# Fitting a nanobody to ribosomal protein bL21

The target is the large ribosomal subunit protein bL21 from Planctomycetota, or possibly one domain of it.

Target sequence: MYAVIDDRGHQYKVAQGDRFDVQLMDLADGQDRIEFNRILLVGDTGSAPKVGTPVVAGAKVTAKILERLKGDKITIQKFRRRKNYRRKTGHRQQYLRLEVESITG

Starting binder, a nanobody (VHH): EVQLVESGGGVVQPGGSLRLSCVASRIIVRLSIMAWYRQTPGNQRDWLATIDGRDFTFYADSVKGRFTVSRDNAKNTVYLQMNSLRPEDTALYYCRDEQKGYWGQGTLVTVSS

Every structure and outcome here comes from computation rather than experiment. The starting design has no reliably modelled position on the target. Each new design is made from the working design, the best so far, and compared with it. Residues are numbered sequentially along each chain, not by an antibody scheme.

## F58I/Y59L

The prediction for F58I/Y59L is a possible loss of affinity. Two aromatic residues in the binder's CDR2 become smaller, aliphatic ones. Neither version docks convincingly, so no contacts explain the difference.

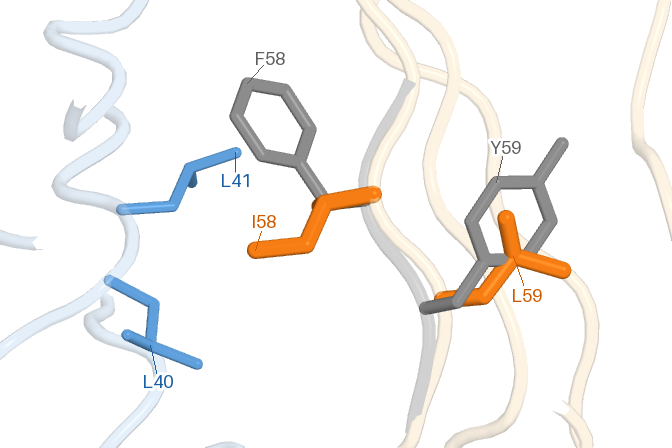
F58I/Y59L near target Leu40 and Leu41, with the old binder laid onto the new pose, old side chains gray, new ones orange and target residues blue. Each close-up shows one of several predicted models, with close polar atoms joined by dashes; the text follows the consensus of the predictions, so the two can differ.

## F56K/F58G

The F56K/F58G design is predicted to perform worse than the starting one. CDR2 trades two hydrophobic rings for a positive charge and a flexible glycine, and its placement remains uncertain.

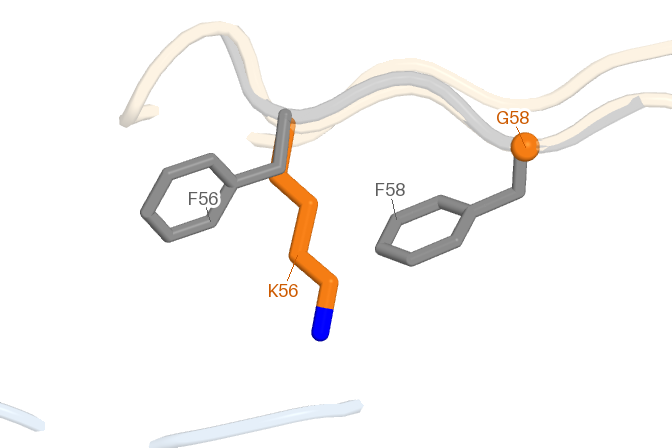
F56K/F58G, with the old binder laid onto the new pose and no target residue close enough to draw.

## F58I

If F58I is introduced alone, binding is expected to weaken. Again there is no dependable pose to interpret, and the starting sequence remains the working design.

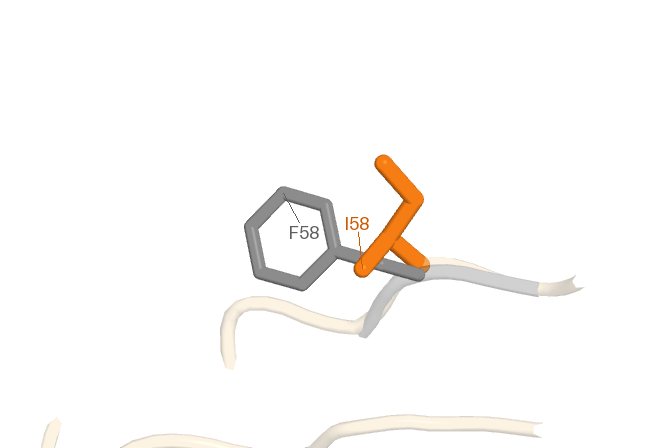
F58I, with the old binder laid onto the new pose and no target residue within drawing range.

## D52V/G53M/Y59L

Once D52V/G53M/Y59L is made, the predicted interaction is greatly strengthened. The binder now settles into a defined position. Its Val52 packs against target Leu41, Met53 brushes Gln11 and Leu40, and Leu59 lies lightly against Gly46.

Replacing a charged aspartate and a glycine with nonpolar side chains plausibly suits the target's leucines, though the changes cannot be credited separately. This becomes the working design.

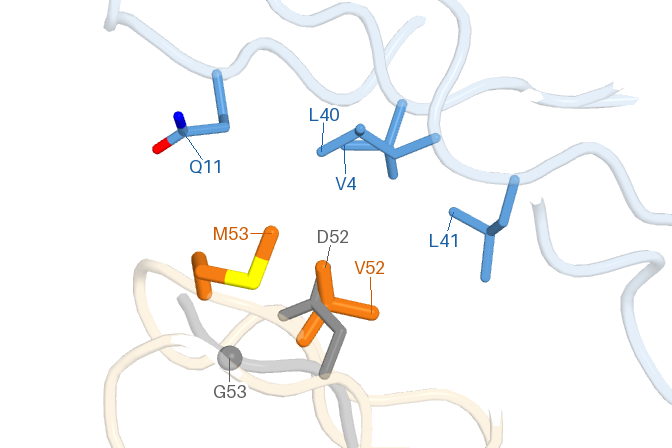
The D52V/G53M changes beside target Val4, Gln11, Leu40 and Leu41.

## I33S/Q99L

I33S/Q99L is flagged for a large predicted loss of affinity. In the working design, Ile33 of CDR1 rests on target Val51, while Gln99 of CDR3 hydrogen-bonds to the backbone of target Gly52 and Pro54. Serine offers little nonpolar surface, and a leucine side chain cannot hydrogen-bond. Either could explain why the pose becomes unreliable.

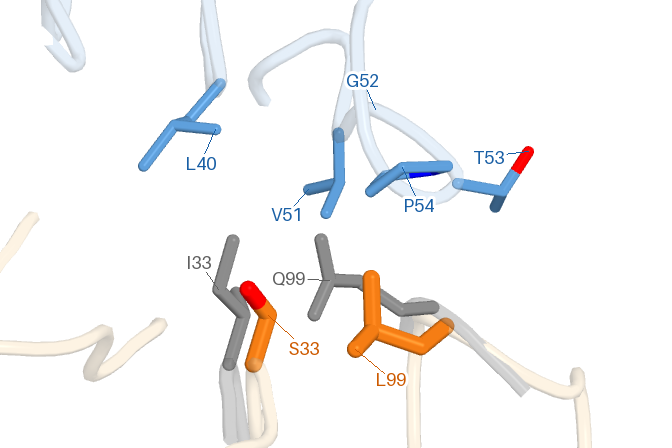
I33S/Q99L with target Leu40, Val51, Gly52, Thr53 and Pro54.

## F56L/F58W

Against the target, F56L/F58W fares far worse in prediction than the working design. Binder Phe56 had covered target Val4, Gln11, Tyr12 and Lys13, and Phe58 had met Tyr2, Lys13 and Leu41. With one shrunk and the other enlarged, the pose is no longer well defined, suggesting that this surface requires shape as well as hydrophobicity.

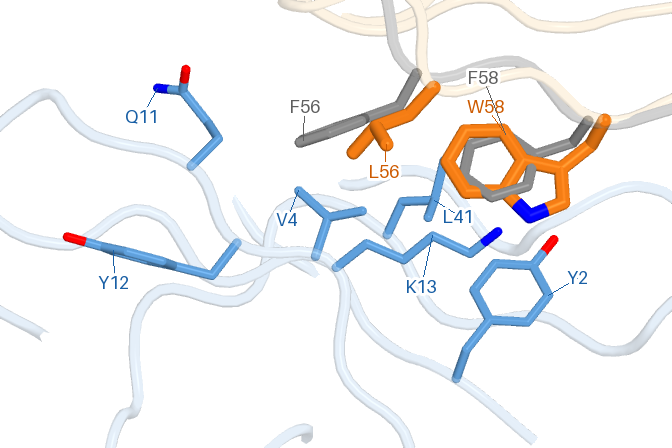
F56L/F58W among target Tyr2, Val4, Gln11, Tyr12, Lys13 and Leu41.

## D55L

With D55L, binding is expected to stay about the same. Binder Asp55 has no persistent contact, and leucine only grazes target Gln11. Elsewhere, the binder's Met53 gains packing on Leu40 while its Thr50 loses Pro49, perhaps an even trade. The change is not kept.

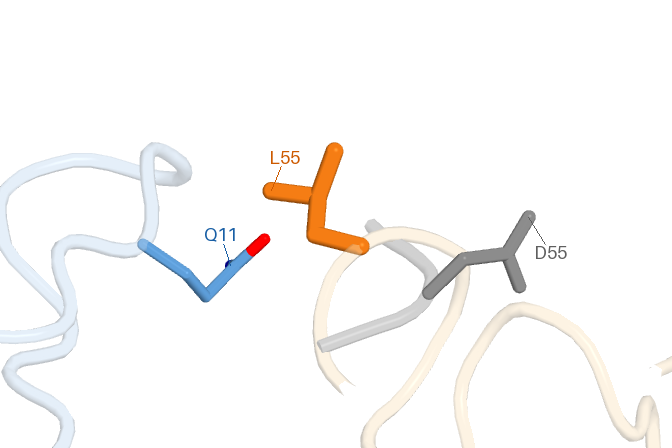
D55L beside target Gln11.

## R54K/F58Y

After R54K/F58Y, the modelled interaction is severely undermined. Binder Arg54 had packed against target Gln11, which lysine hardly reaches. Tyr58 keeps phenylalanine's partners, Tyr2, Lys13 and Leu41. Its hydroxyl may be costly to bury there, but the contacts do not account for so large a loss.

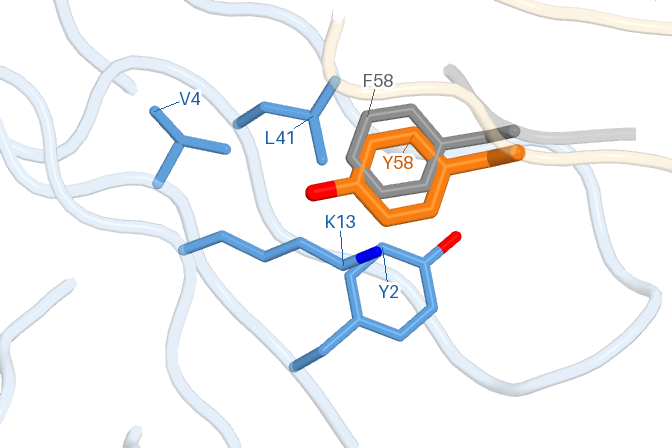
The F58Y change with target Tyr2, Val4, Lys13 and Leu41.

## T50Y/F56L/E98D

T50Y/F56L/E98D signals a steep drop in predicted affinity. It alters binder Thr50 on target Pro49, Phe56 on the strand residues around Lys13, and Glu98 on Val51. No trustworthy pose remains. Crowding by tyrosine, loss of the ring at 56 or aspartate's shorter reach could each contribute.

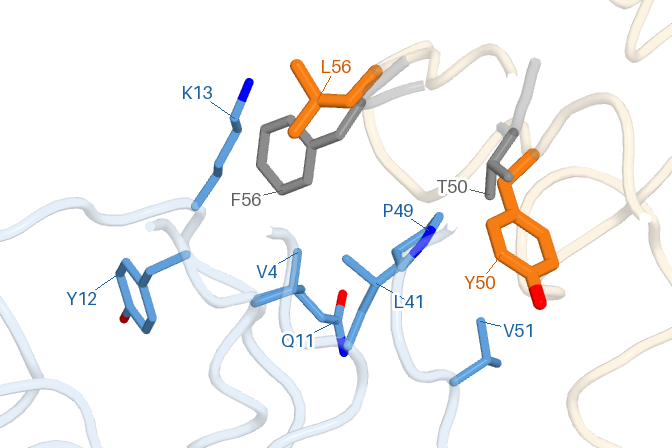
The T50Y/F56L changes with target Val4, Gln11, Tyr12, Lys13, Leu41, Pro49 and Val51.

## R54A

The R54A design is predicted to outperform the working design. Alanine only skims target Gln11, where arginine had packed, and binder Phe56 loses Val4, so added contact is not the explanation. Shedding a long, charged side chain may lower the cost of desolvating and ordering the loop. R54A is carried forward.

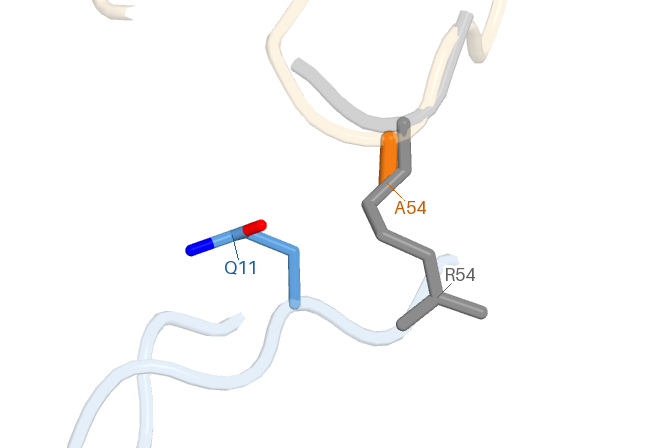
R54A next to target Gln11.

## I33S/F56W/F58W

If I33S/F56W/F58W is introduced, binding is expected to weaken sharply. The binder loses the isoleucine that met target Val51, while bulkier rings replace the phenylalanines covering Tyr2, Val4, Gln11, Tyr12, Lys13 and Leu41. Docking becomes uncertain, as with both I33S and F58W in earlier combinations, so blame cannot be assigned.

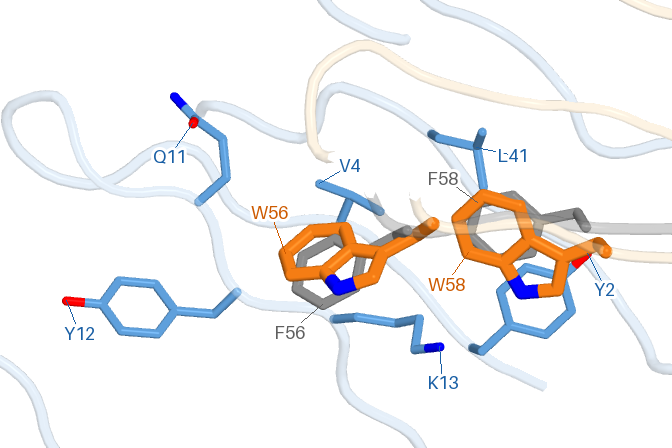
The F56W/F58W changes with target Tyr2, Val4, Gln11, Tyr12, Lys13 and Leu41.

## V52A/L59H

Once V52A/L59H is made, the predicted interaction is essentially preserved. In this working design, binder Val52 only brushes target Leu41 and Leu59 only brushes Gly46, and their replacements do likewise. Binder Phe56 regains Val4, while Gln99 loses its hydrogen bond to Pro54. Such light contacts seem tolerant of substitution, and neither change is kept.

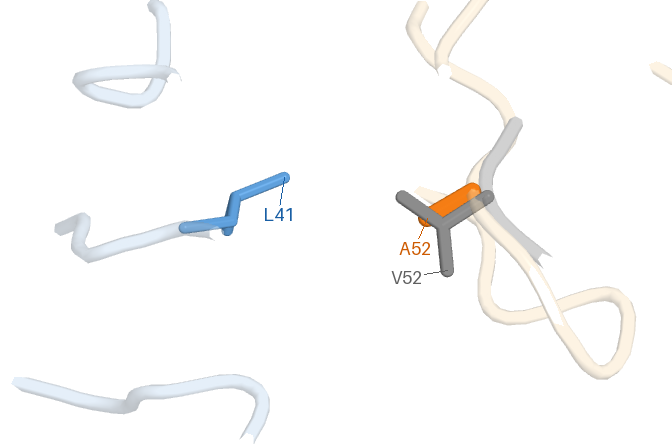
The V52A change beside target Leu41.

## L59Y

L59Y is flagged as probably neutral for predicted affinity. The restored tyrosine grazes target Gly46 as leucine did, although binder Asp61 loses a backbone hydrogen bond to that glycine. This hints that the earlier large gain owed more to positions 52 and 53. Leu59 stays.

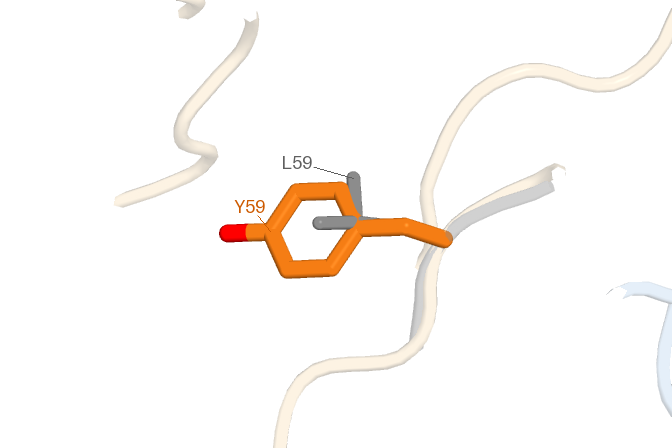
L59Y, with no target residue near enough to draw.

## F58I

On this background, F58I is predicted to do worse than the working design. Isoleucine keeps target Tyr2 and Leu41 but gives up Val4 and Lys13. Binder Met53 also loses Gln11, and Asp61 its backbone bond to Gly46. The smaller side chain apparently leaves surface uncovered, with nothing here to compensate.

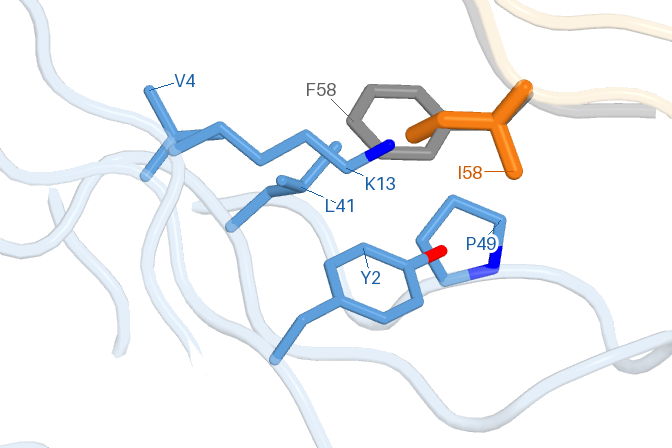
F58I with target Tyr2, Val4, Lys13, Leu41 and Pro49.

## M53F/A54S

With M53F/A54S, binding is expected to weaken. Binder Phe53 adds target Leu40 to methionine's contact with Gln11, Ser54 hydrogen-bonds to Gln11, and Phe56 picks up Val4. These gains do not explain the result. A rigid ring may fit less comfortably, or the new bond may merely replace one to water.

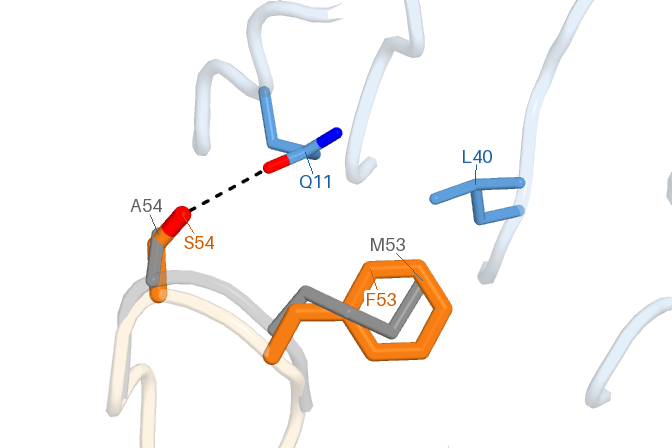
M53F/A54S against target Gln11 and Leu40.

## D55L

When D55L is made alongside Ala54, the modelled interaction again holds about level. Neither aspartate nor leucine keeps a steady contact. Binder Ala54 takes over from Met53 on target Gln11, and Phe56 gains Val4. The working design is unchanged.

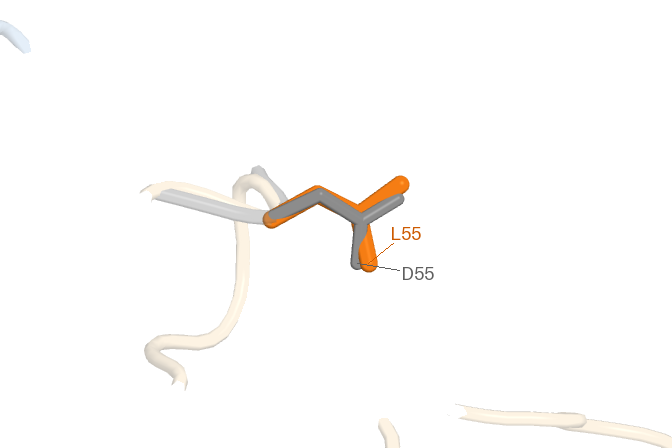
D55L, with no target residue close enough to appear.

## D55L/F58I

The prediction for D55L/F58I is a possible gain in affinity. Binder Leu55 now packs on target Gln11, while Ile58 keeps Tyr2 and exchanges Val4, Lys13 and Leu41 for Pro49. The binder's Ile33 and Val52 close onto Leu41, and its framework Trp47 meets Gly46. Phe56 releases Gln11 and Tyr12, and Asp61 loses its backbone bond.

Separately, these changes were predicted to be neutral and harmful. Together they seem to reseat the binder, the smaller residue at 58 perhaps letting Leu55 reach the surface. Both enter the working design.

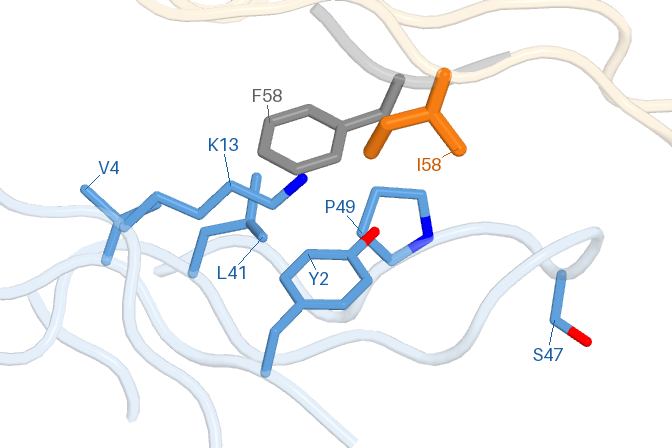
The F58I change with target Tyr2, Val4, Lys13, Leu41, Ser47 and Pro49.

## L55F/L59Y

Against the target, L55F/L59Y is predicted to fall short of the working design. Binder Phe55 spreads beyond target Gln11 to Tyr12 and Lys13, and Tyr59 still grazes Gly46, but Trp47 loses that glycine. Since L59Y was neutral earlier, the larger ring at 55 is the likelier cause, possibly by shifting the binder away from the target's loop.

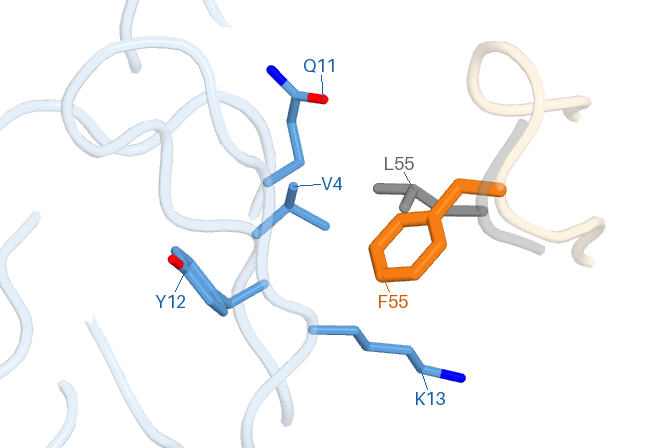
The L55F change with target Val4, Gln11, Tyr12 and Lys13.

## V52I/F56I

If V52I/F56I is introduced, binding is expected to weaken greatly. Binder Ile52 adds target Val4 to Leu41, while Ile56 keeps Val4 and gains Gln11 but loses Tyr2 and Lys13. Binder Ile58 gains Leu41 and Gln99 bonds to the Gly52 backbone, yet Ile33, Trp47 and Thr50 lose Leu41, Gly46 and Pro49 respectively. Branched side chains may reproduce the flat ring's fit poorly, though neither change is isolated.

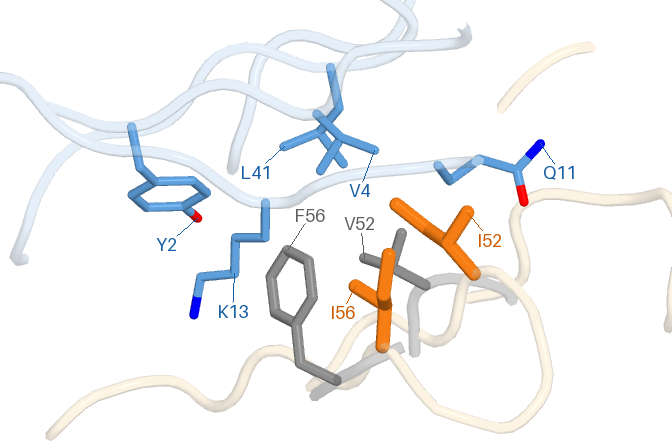
V52I/F56I with target Tyr2, Val4, Gln11, Lys13 and Leu41.

## What the target asks of a binder

The best design carries D52V/G53M/R54A/D55L/F58I/Y59L, all in CDR2. It has a confidently modelled interface and is predicted to bind far better than the start.

Final sequence: EVQLVESGGGVVQPGGSLRLSCVASRIIVRLSIMAWYRQTPGNQRDWLATIVMALFTILADSVKGRFTVSRDNAKNTVYLQMNSLRPEDTALYYCRDEQKGYWGQGTLVTVSS

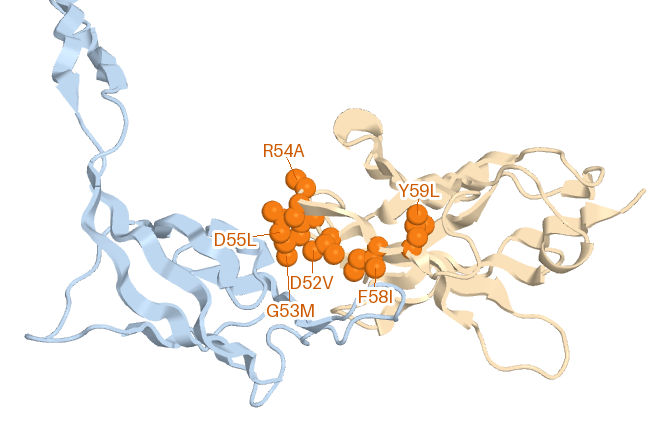
The final complex, with the target pale blue, the binder pale orange and side chains that differ from the start as orange spheres.

The predictions favor nonpolar cover for the target's strands. Binder Phe56 lies on Tyr2, Val4 and Lys13, Val52 on Leu41, Met53 on Gln11 and Leu40, and Leu55 on Gln11. Ile58 and Ile33 bridge from these strands to the neighboring loop, joining Tyr2 to Pro49 and Leu41 to Val51. Along that loop, binder Trp47 covers Gly46 through Pro49, Thr50 meets Pro49, and Glu98 rests on Val51.

They also favor keeping Phe56 and Ile33, although these were only replaced alongside other changes. Position 54 does best with alanine, position 59 is permissive, and position 58 prefers phenylalanine unless isoleucine is paired with Leu55. The combinations to avoid include those placing tryptophan or tyrosine at 58, or extra rings at 50, 53 or 55. On this surface, modelled binding appears to depend more on how moderate-sized hydrophobic side chains fit together than on how much each one touches.